Student: The target is the RNase III domain of ribonuclease 3 from Geobacter metallireducens: ATELEAGIGYRFVNRQFLAEALTHRSWVNERRGEEGIRDNERLEFLGDAVLGLLVGKMLFARFPQSREGVLARMKASLVGEETLAALASARGLGRHLLLGRGEERSGGRERRSLLANTYEALLAAVYLDGG

The starting design is a 70-residue minibinder: MPLLRIFFRQLLQYAAGASGSLSEEEIEEGFDRFLERLREFFEENEDFSAEDISREDLRELFEALREYAQ

Folding the sequences together gives this model.
């Protein structure tokens, strides 16, 4: 976790946000009945919304003469699954995840959709922690 | 805003090679790599076309990313 914080250049004040962002549903599913464990899916939901808004706002402000279709394509290029998965992979995000054993065996640490979703969750955690 | 800075720094590092204090030469090389990454994305997504977005617009986008990464 400290290695990840150094890599992204952000140090969490509330480390529970970071822990939640790194916890895949499969981990929680293997620990049914344990209290205080939450997977990252709500953070992913929030991260998708916040990232979309902020990038959309930037594009809107910087390209006032562009039609919506052009803005949408720029945004898709910047925040699409492939981009986010690549960013997550470049940070080695997969080695920081808590995954259930089945998910681990099936290659979840390298699965691009899972990495992209985790990256969104991580950004949401930063958002909640740092404003 | 930490989220914006983090995301745009990582995006620039990935797409353009470096996002910190750059010489003018490094900035131009970064823009060239940025364009190459977009072409790769275009080849994987039939709905995206560089022809829809002028080179001037792509340079403005690149500069906006650099501003937010600071």
């Amino acid at each position: 976790a400290t290695e990840l914080e150094a890599g992204i250049g952000y140090r969490f004040v509330n480390r529970q946000f970071l822990a939640e962002a790194l916890t895949h549903r499969s981990w929680v599913n293997e620990r049914r009945g344990e209290e205080g464990i939450r997977d990252n899916e709500r953070l992913e939901f929030l991260g998708d919304a916040v990232l979309g808004l902020l990038v959309g706002k930037m594009l809107f402000a910087r390209f006032p003469q562009s039609r919506e279709g052009v803005l949408a394509r720029m945004k898709a290029s910047l925040v699409g699954e492939e981009t986010l998965a690549a960013l997550a992979s470049a940070r080695g995000l997969g080695r920081h995840l808590l995954l259930g054993r089945g998910e681990e065996r099936s290659g979840g640490r390298e699965r691009r959709s899972l990495l992209a979703n985790t990256y969104e969750a991580l950004l949401a955690a930063v958002y909640l922690d740092g404003g | 805003m930490p989220l914006l800075r983090i995301f745009f720094r990582q995006l620039l590092q990935y797409a353009a090679g470096a996002s910190g204090s750059l010489s003018e030469e490094e900035i131009e090389e970064g823009f060239d790599r940025f364009l190459e990454r977009l072409r790769e994305f275009f080849e994987e997504n039939e709905d995206f076309s560089a022809e829809d977005i002028s080179r001037e617009d792509l340079r403005e986008l690149f500069e906006a990313l650099r501003e937010y990464a600071q």

Where do they meet?

Tutor: On a mostly helical surface. The binder's first helix covers a hydrophobic patch including target Leu51, Leu54, Leu87, Tyr119 and Leu123. Its second helix and the following loop lie near target Arg73, Ser77 and Glu82, and its third faces target Met58, Arg62 and Phe63. Every structure and outcome here is computed, not measured. Each step is compared with the reference, the best design so far.

Student: Suppose p.Ile53Val is introduced into the binder. What happens to its binding?

Tutor: Probably little, so the reference stays. Binder Ile53, in a loop, rests against target Met74, whereas valine only grazes Met74 and Val70. That packing seems to contribute little.

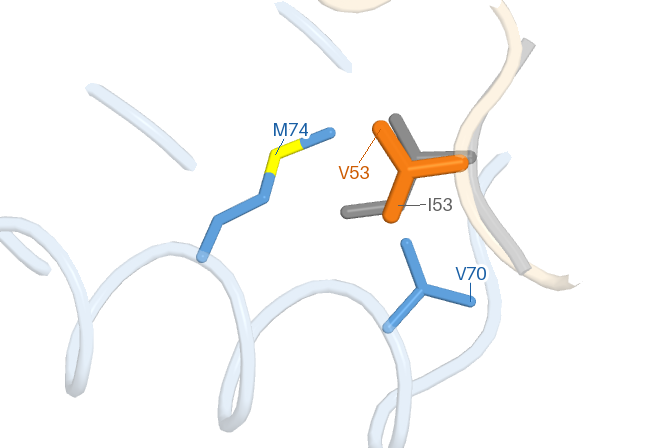
The p.Ile53Val substitution near target Val70 and Met74, with the old side chain gray, the new one orange and target residues blue. These views use one predicted model apiece and draw its polar contacts as dashes; a bond that most other predictions lack is treated as absent in the text.

Student: Which direction does affinity move with p.Leu3Gly?

Tutor: Upward, by prediction, and this becomes the reference. Leu3, in the first helix, leans on target Leu123 and Tyr127; glycine just brushes target Val126 and Gly131. Binder Ile6 trades target Tyr10 for Ile8 and Leu123, binder Phe8 trades target Val55 for Leu54, and binder Phe7 leaves target Leu84. Removing a side chain may let the helix settle more favorably.

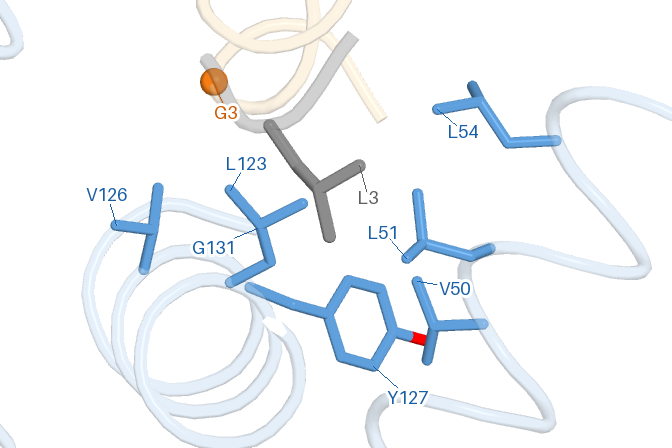
Position 3 in p.Leu3Gly, with target residues including Leu123, Val126, Tyr127 and Gly131.

Student: Does p.Leu11Tyr/p.Glu44Asp make a better or a worse binder?

Tutor: A better one, as modelled, and both substitutions join Gly3 in the reference. In the first helix, Tyr11 keeps leucine's contact with target Leu78 and also reaches Thr83. In the second, Asp44 remains near the like charge of target Glu82. Binder Ser49 gains a backbone hydrogen bond to target Arg73, and binder Leu61 meets target Met74. The larger ring may help, but neither substitution is isolated.

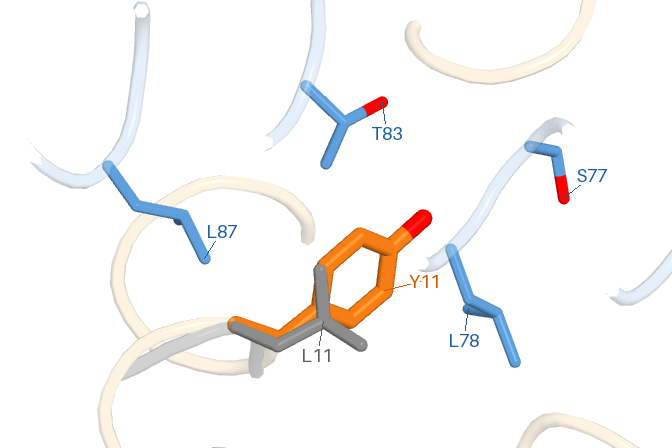
The p.Leu11Tyr substitution with target Ser77, Leu78, Thr83 and Leu87.

Student: Describe how p.Glu60Arg binds compared with the reference.

Tutor: It is predicted to bind about equally and is not kept. Glu60, in the third helix, forms a salt bridge with target Arg62; arginine instead hydrogen-bonds to that residue's backbone. Both touch target Phe63. The salt bridge appears replaceable.

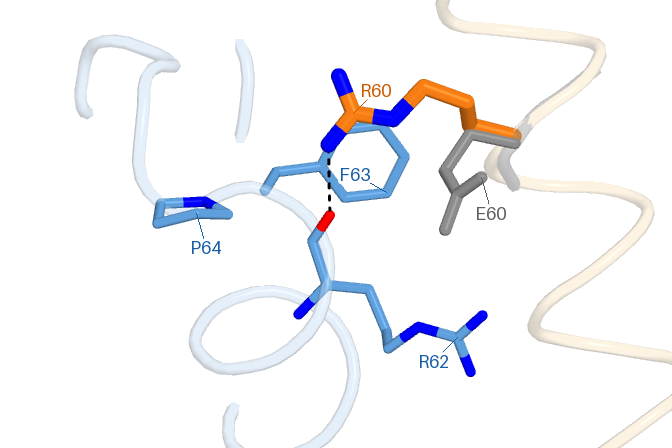
The p.Glu60Arg substitution beside target Arg62, Phe63 and Pro64.

Student: Suppose the binder carries p.Phe42Tyr. What happens?

Tutor: Binding would likely weaken greatly. Phe42, in the second helix, lies against target Arg73 and Ser77. Tyrosine keeps Arg73, adds target Met74 and hydrogen-bonds to Ser77, but the binder repositions, and its Leu4 loses target Leu123, Val126 and Tyr127. Perhaps the hydroxyl cannot fit without displacing the binder.

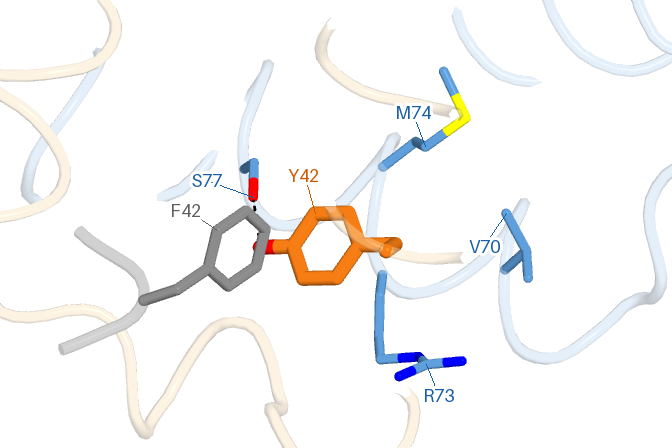
The p.Phe42Tyr substitution near target Arg73, Met74 and Ser77, with the old binder overlaid on the new pose.

Student: Which way does affinity go with p.Asp44Ser?

Tutor: Essentially nowhere in the prediction, so Asp44 stays. Serine replaces the like-charge pairing with a hydrogen bond to target Glu82, while binder Ser49 loses its bond to target Arg73. These may cancel, or both may matter little.

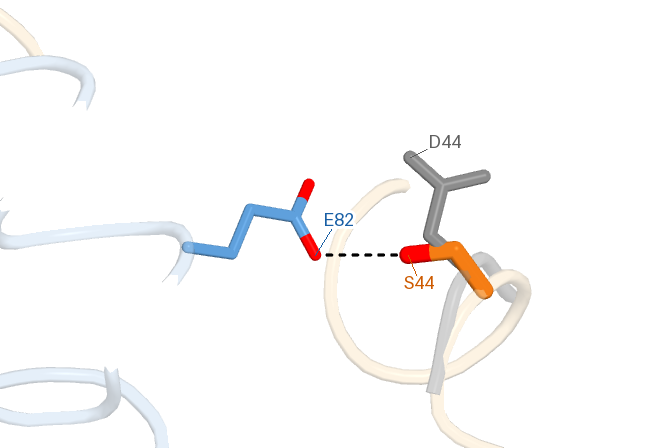
The p.Asp44Ser substitution opposite target Glu82.

Student: Is p.Gln10Lys a better or a worse binder?

Tutor: Far worse, by prediction. Gln10, in the first helix, touches target Ile8 and Arg91 and hydrogen-bonds to target Tyr119. Lysine bonds to the backbone of target Gly7 instead, loses Tyr119 and brings positive charge close to Arg91. Repulsion and the lost bond are plausible causes. Binder Leu4 again loses contacts.

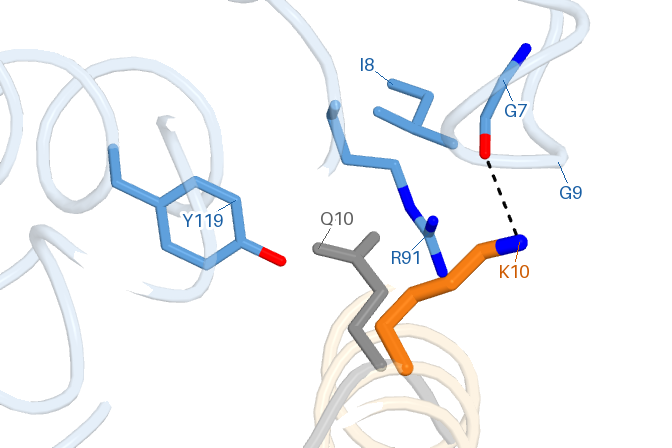
The p.Gln10Lys substitution with target Gly7, Ile8, Arg91 and Tyr119.

Student: How does p.Phe42Tyr/p.Glu60Arg compare with the reference?

Tutor: It is expected to bind much more weakly. Tyr42 again bonds to target Ser77 and the binder moves, leaving Arg60 without a lasting contact where glutamate had its salt bridge. Given the single substitutions, tyrosine is the likely cause.

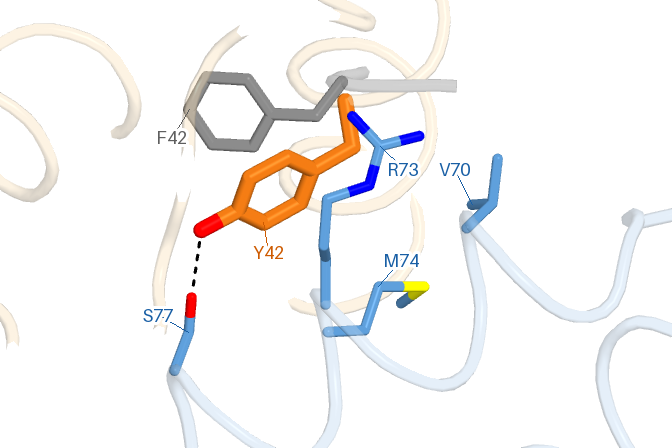
The p.Phe42Tyr substitution of this pair near target Arg73, Met74 and Ser77, with the old binder overlaid on the new pose.

Student: What would p.Phe7Gln/p.Phe48Tyr do to binding?

Tutor: Probably weaken it severely. Binder Phe7 nestles among target Leu51, Leu54, Val55, Leu78, Leu87, Tyr119 and Leu123, while loop residue Phe48 touches target Ala76. The variant cannot be placed reliably, so its contacts are unknown. A polar amide should suit that greasy pocket poorly, though Tyr48 may contribute.

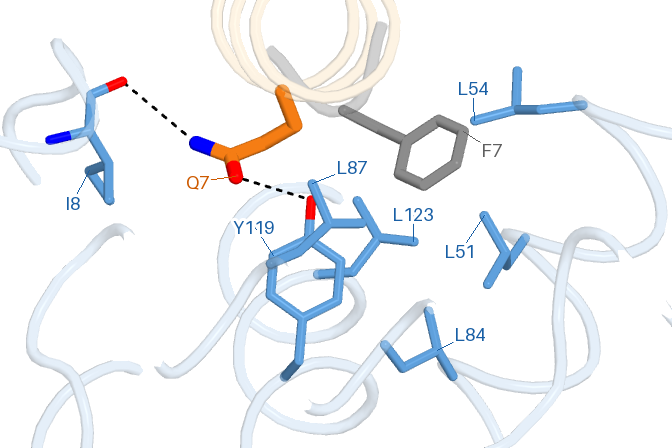
The p.Phe7Gln substitution with target residues including Leu51, Leu54, Leu87, Tyr119 and Leu123.

Student: Where does affinity move with p.Asp57Arg?

Tutor: Sharply downward, as computed. Asp57, in the third helix, touches target Met74; arginine meets target Phe63 instead, and distant binder Leu4 loses contacts. A long cation may be unwelcome on this arginine-bearing face, but the contacts don't explain so large a drop.

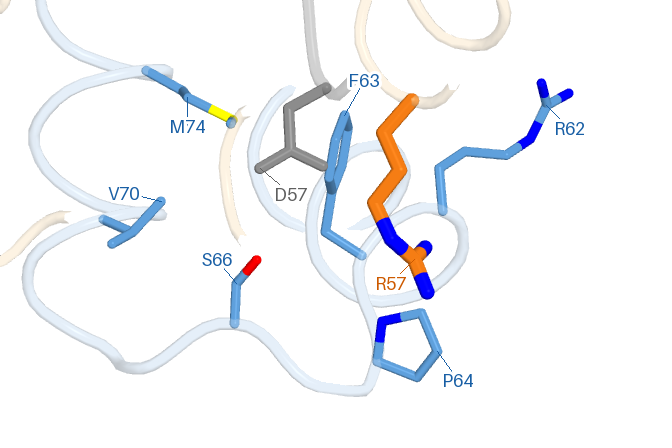
The p.Asp57Arg substitution near target Arg62, Phe63, Val70 and Met74.

Student: Does p.Ala64Ile give a better or a worse binder?

Tutor: A much worse one, in the model. Ala64, in the third helix, fits against target Met58 and Arg62. Isoleucine holds no stable contact, and the binder sits differently. The branched side chain is probably too bulky for so close an approach.

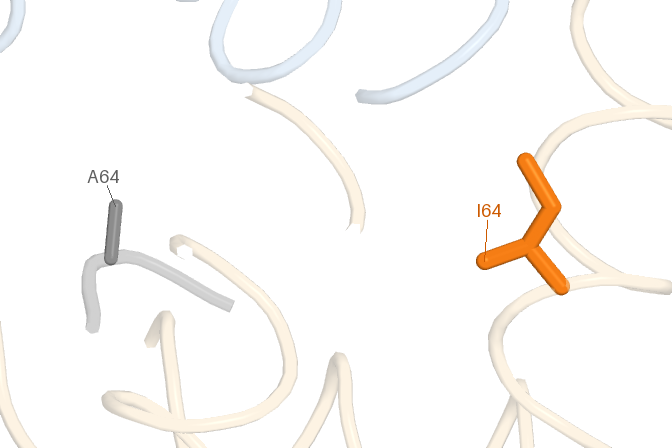
The p.Ala64Ile substitution, with the old binder overlaid on the new pose and no target residue near enough to draw.

Student: Describe the binding of p.Phe8Met relative to the reference.

Tutor: It is predicted to be far weaker. Phe8, in the first helix, covers target Leu54 and Met58, while methionine makes no consistent contact. Hydrophobicity alone seems insufficient; the broad, rigid ring probably matters.

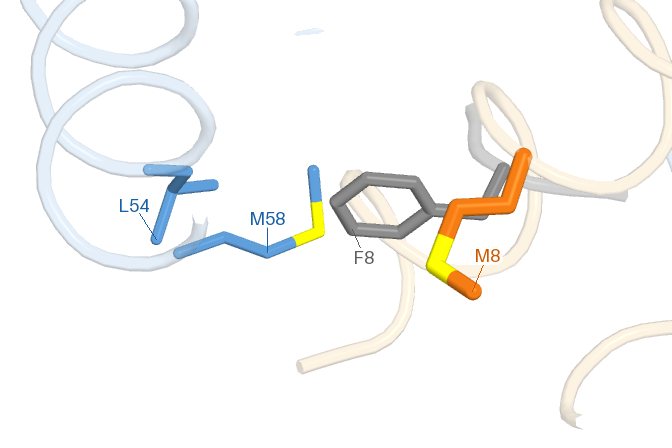
The p.Phe8Met substitution beside target Leu54 and Met58.

Student: Suppose we introduce p.Phe7Leu. What follows?

Tutor: Binding would probably weaken. Of the pocket that surrounds binder Phe7, leucine retains only target Tyr119, and binder Leu4 also loses contacts. Leucine is suitably nonpolar but apparently too small to fill the space.

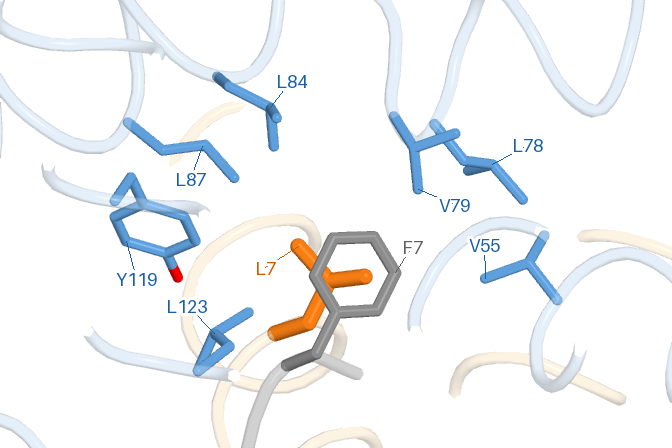
The p.Phe7Leu substitution with target residues including Val55, Leu78, Leu87, Tyr119 and Leu123.

Student: Which direction does affinity take with p.Gln10Lys/p.Phe42Tyr?

Tutor: Steeply downward, by prediction. No dependable arrangement emerges to compare with Gln10's bond to target Tyr119 or Phe42's fit against target Arg73 and Ser77. Each substitution is unfavorable alone, and neither rescues the other.

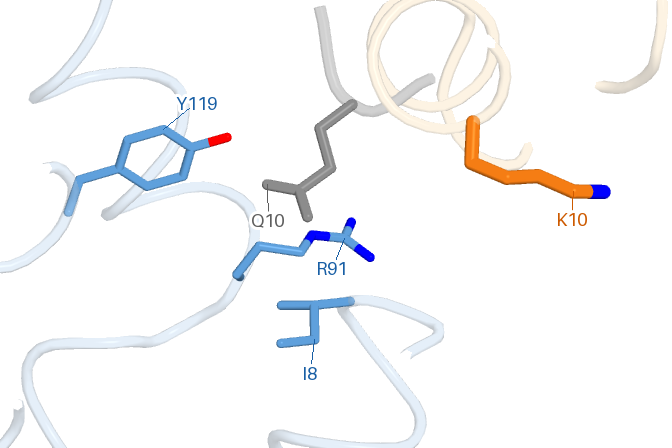
The p.Gln10Lys substitution of this pair near target Ile8, Arg91 and Tyr119, with the variant overlaid on the earlier design's pose.

Student: Is the binder better or worse with p.Gln10Lys/p.Tyr14Glu?

Tutor: Far worse, as modelled, and its placement is uncertain. Tyr14, in the first helix, covers target Ala86 and Leu87, a nonpolar spot that glutamate should suit poorly. However, Lys10 alone gives a large predicted loss, so the effect of Glu14 is unresolved.

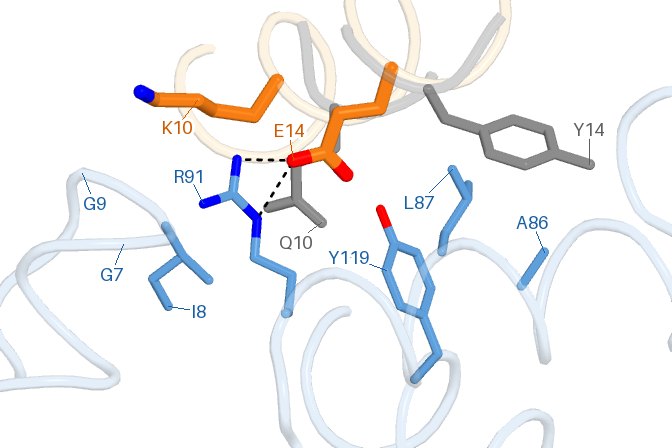
The p.Gln10Lys/p.Tyr14Glu substitutions with target residues including Ile8, Ala86, Leu87, Arg91 and Tyr119.

Student: How does p.Leu61Ala/p.Ala64Gly bind compared with the reference?

Tutor: Much more weakly, the prediction says. Binder Leu61 touches target Phe63 and Met74, and binder Ala64 touches target Met58 and Arg62. Neither smaller replacement maintains contact, and the binder moves. Lost packing or a glycine-loosened third helix could be responsible; the substitutions cannot be separated.

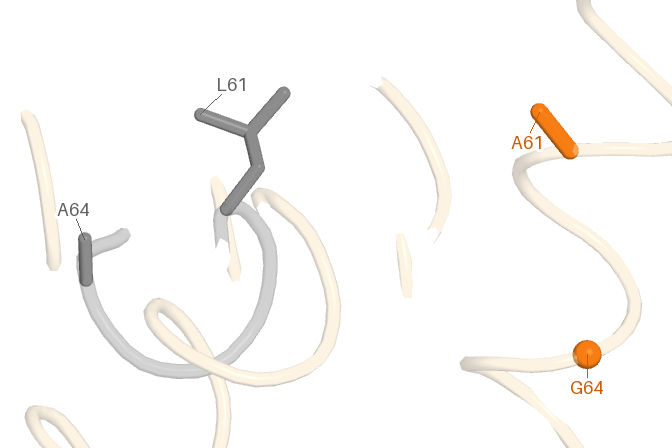
The p.Leu61Ala/p.Ala64Gly substitutions, with the old binder overlaid on the new pose and no target residue near enough to draw.

Student: Suppose p.Leu38Gln/p.Glu67Arg is introduced. What happens to binding?

Tutor: Probably little, and the reference stands. In the second helix, Leu38 grazes target Ser77, whereas glutamine hydrogen-bonds to it. In the third, Glu67's salt bridge with target Arg62 gives way to neighboring positive charges. Binder Phe7 also gains target Val79. Gains may offset losses, or both positions may be tolerant.

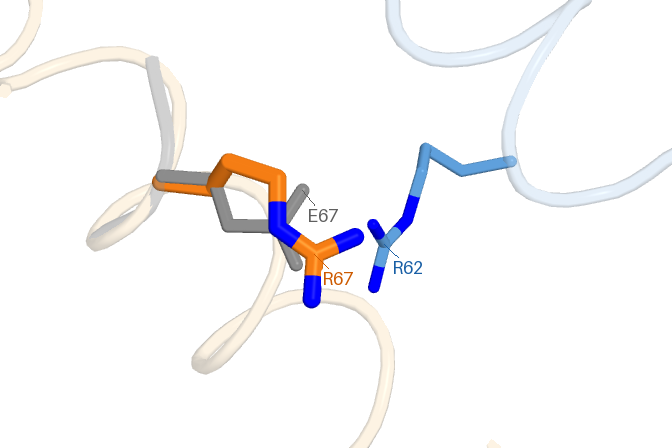
The p.Glu67Arg substitution opposite target Arg62.

Student: Which design is best overall?

Tutor: The one carrying p.Leu3Gly/p.Leu11Tyr/p.Glu44Asp, predicted to bind far better than the start, with a confidently modelled interface: MPGLRIFFRQYLQYAAGASGSLSEEEIEEGFDRFLERLREFFEDNEDFSAEDISREDLRELFEALREYAQ

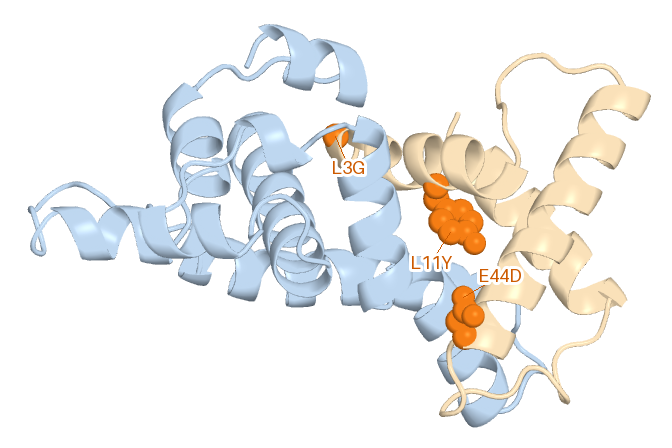
The final complex, with the target pale blue, the binder pale orange and side chains that differ from the start as orange spheres.

Student: What does this target want from a binder?

Tutor: The predictions favor a closely seated first helix, with glycine at binder position 3, phenylalanine at 7 to fill the hydrophobic pocket, phenylalanine at 8 over target Leu54 and Met58, and neutral glutamine at 10 bonding to target Tyr119. Binder Leu4 loses contacts in many weaker variants, so its fit against target Leu123, Val126 and Tyr127 appears to mark good seating. Elsewhere they favor binder Phe42, Asp57 and a small alanine at 64. Binder Tyr11, Tyr14 and Leu61 look worth keeping, though none is changed alone.

Binder positions 44, 53 and 60, and perhaps 38 and 67, tolerate the substitutions tried. The predictions argue against shrinking the rings at 7 and 8, positive charge at 10 or 57, a hydroxyl on the ring at 42 and bulk at 64. A new hydrogen bond brings no predicted benefit when it costs the surrounding fit.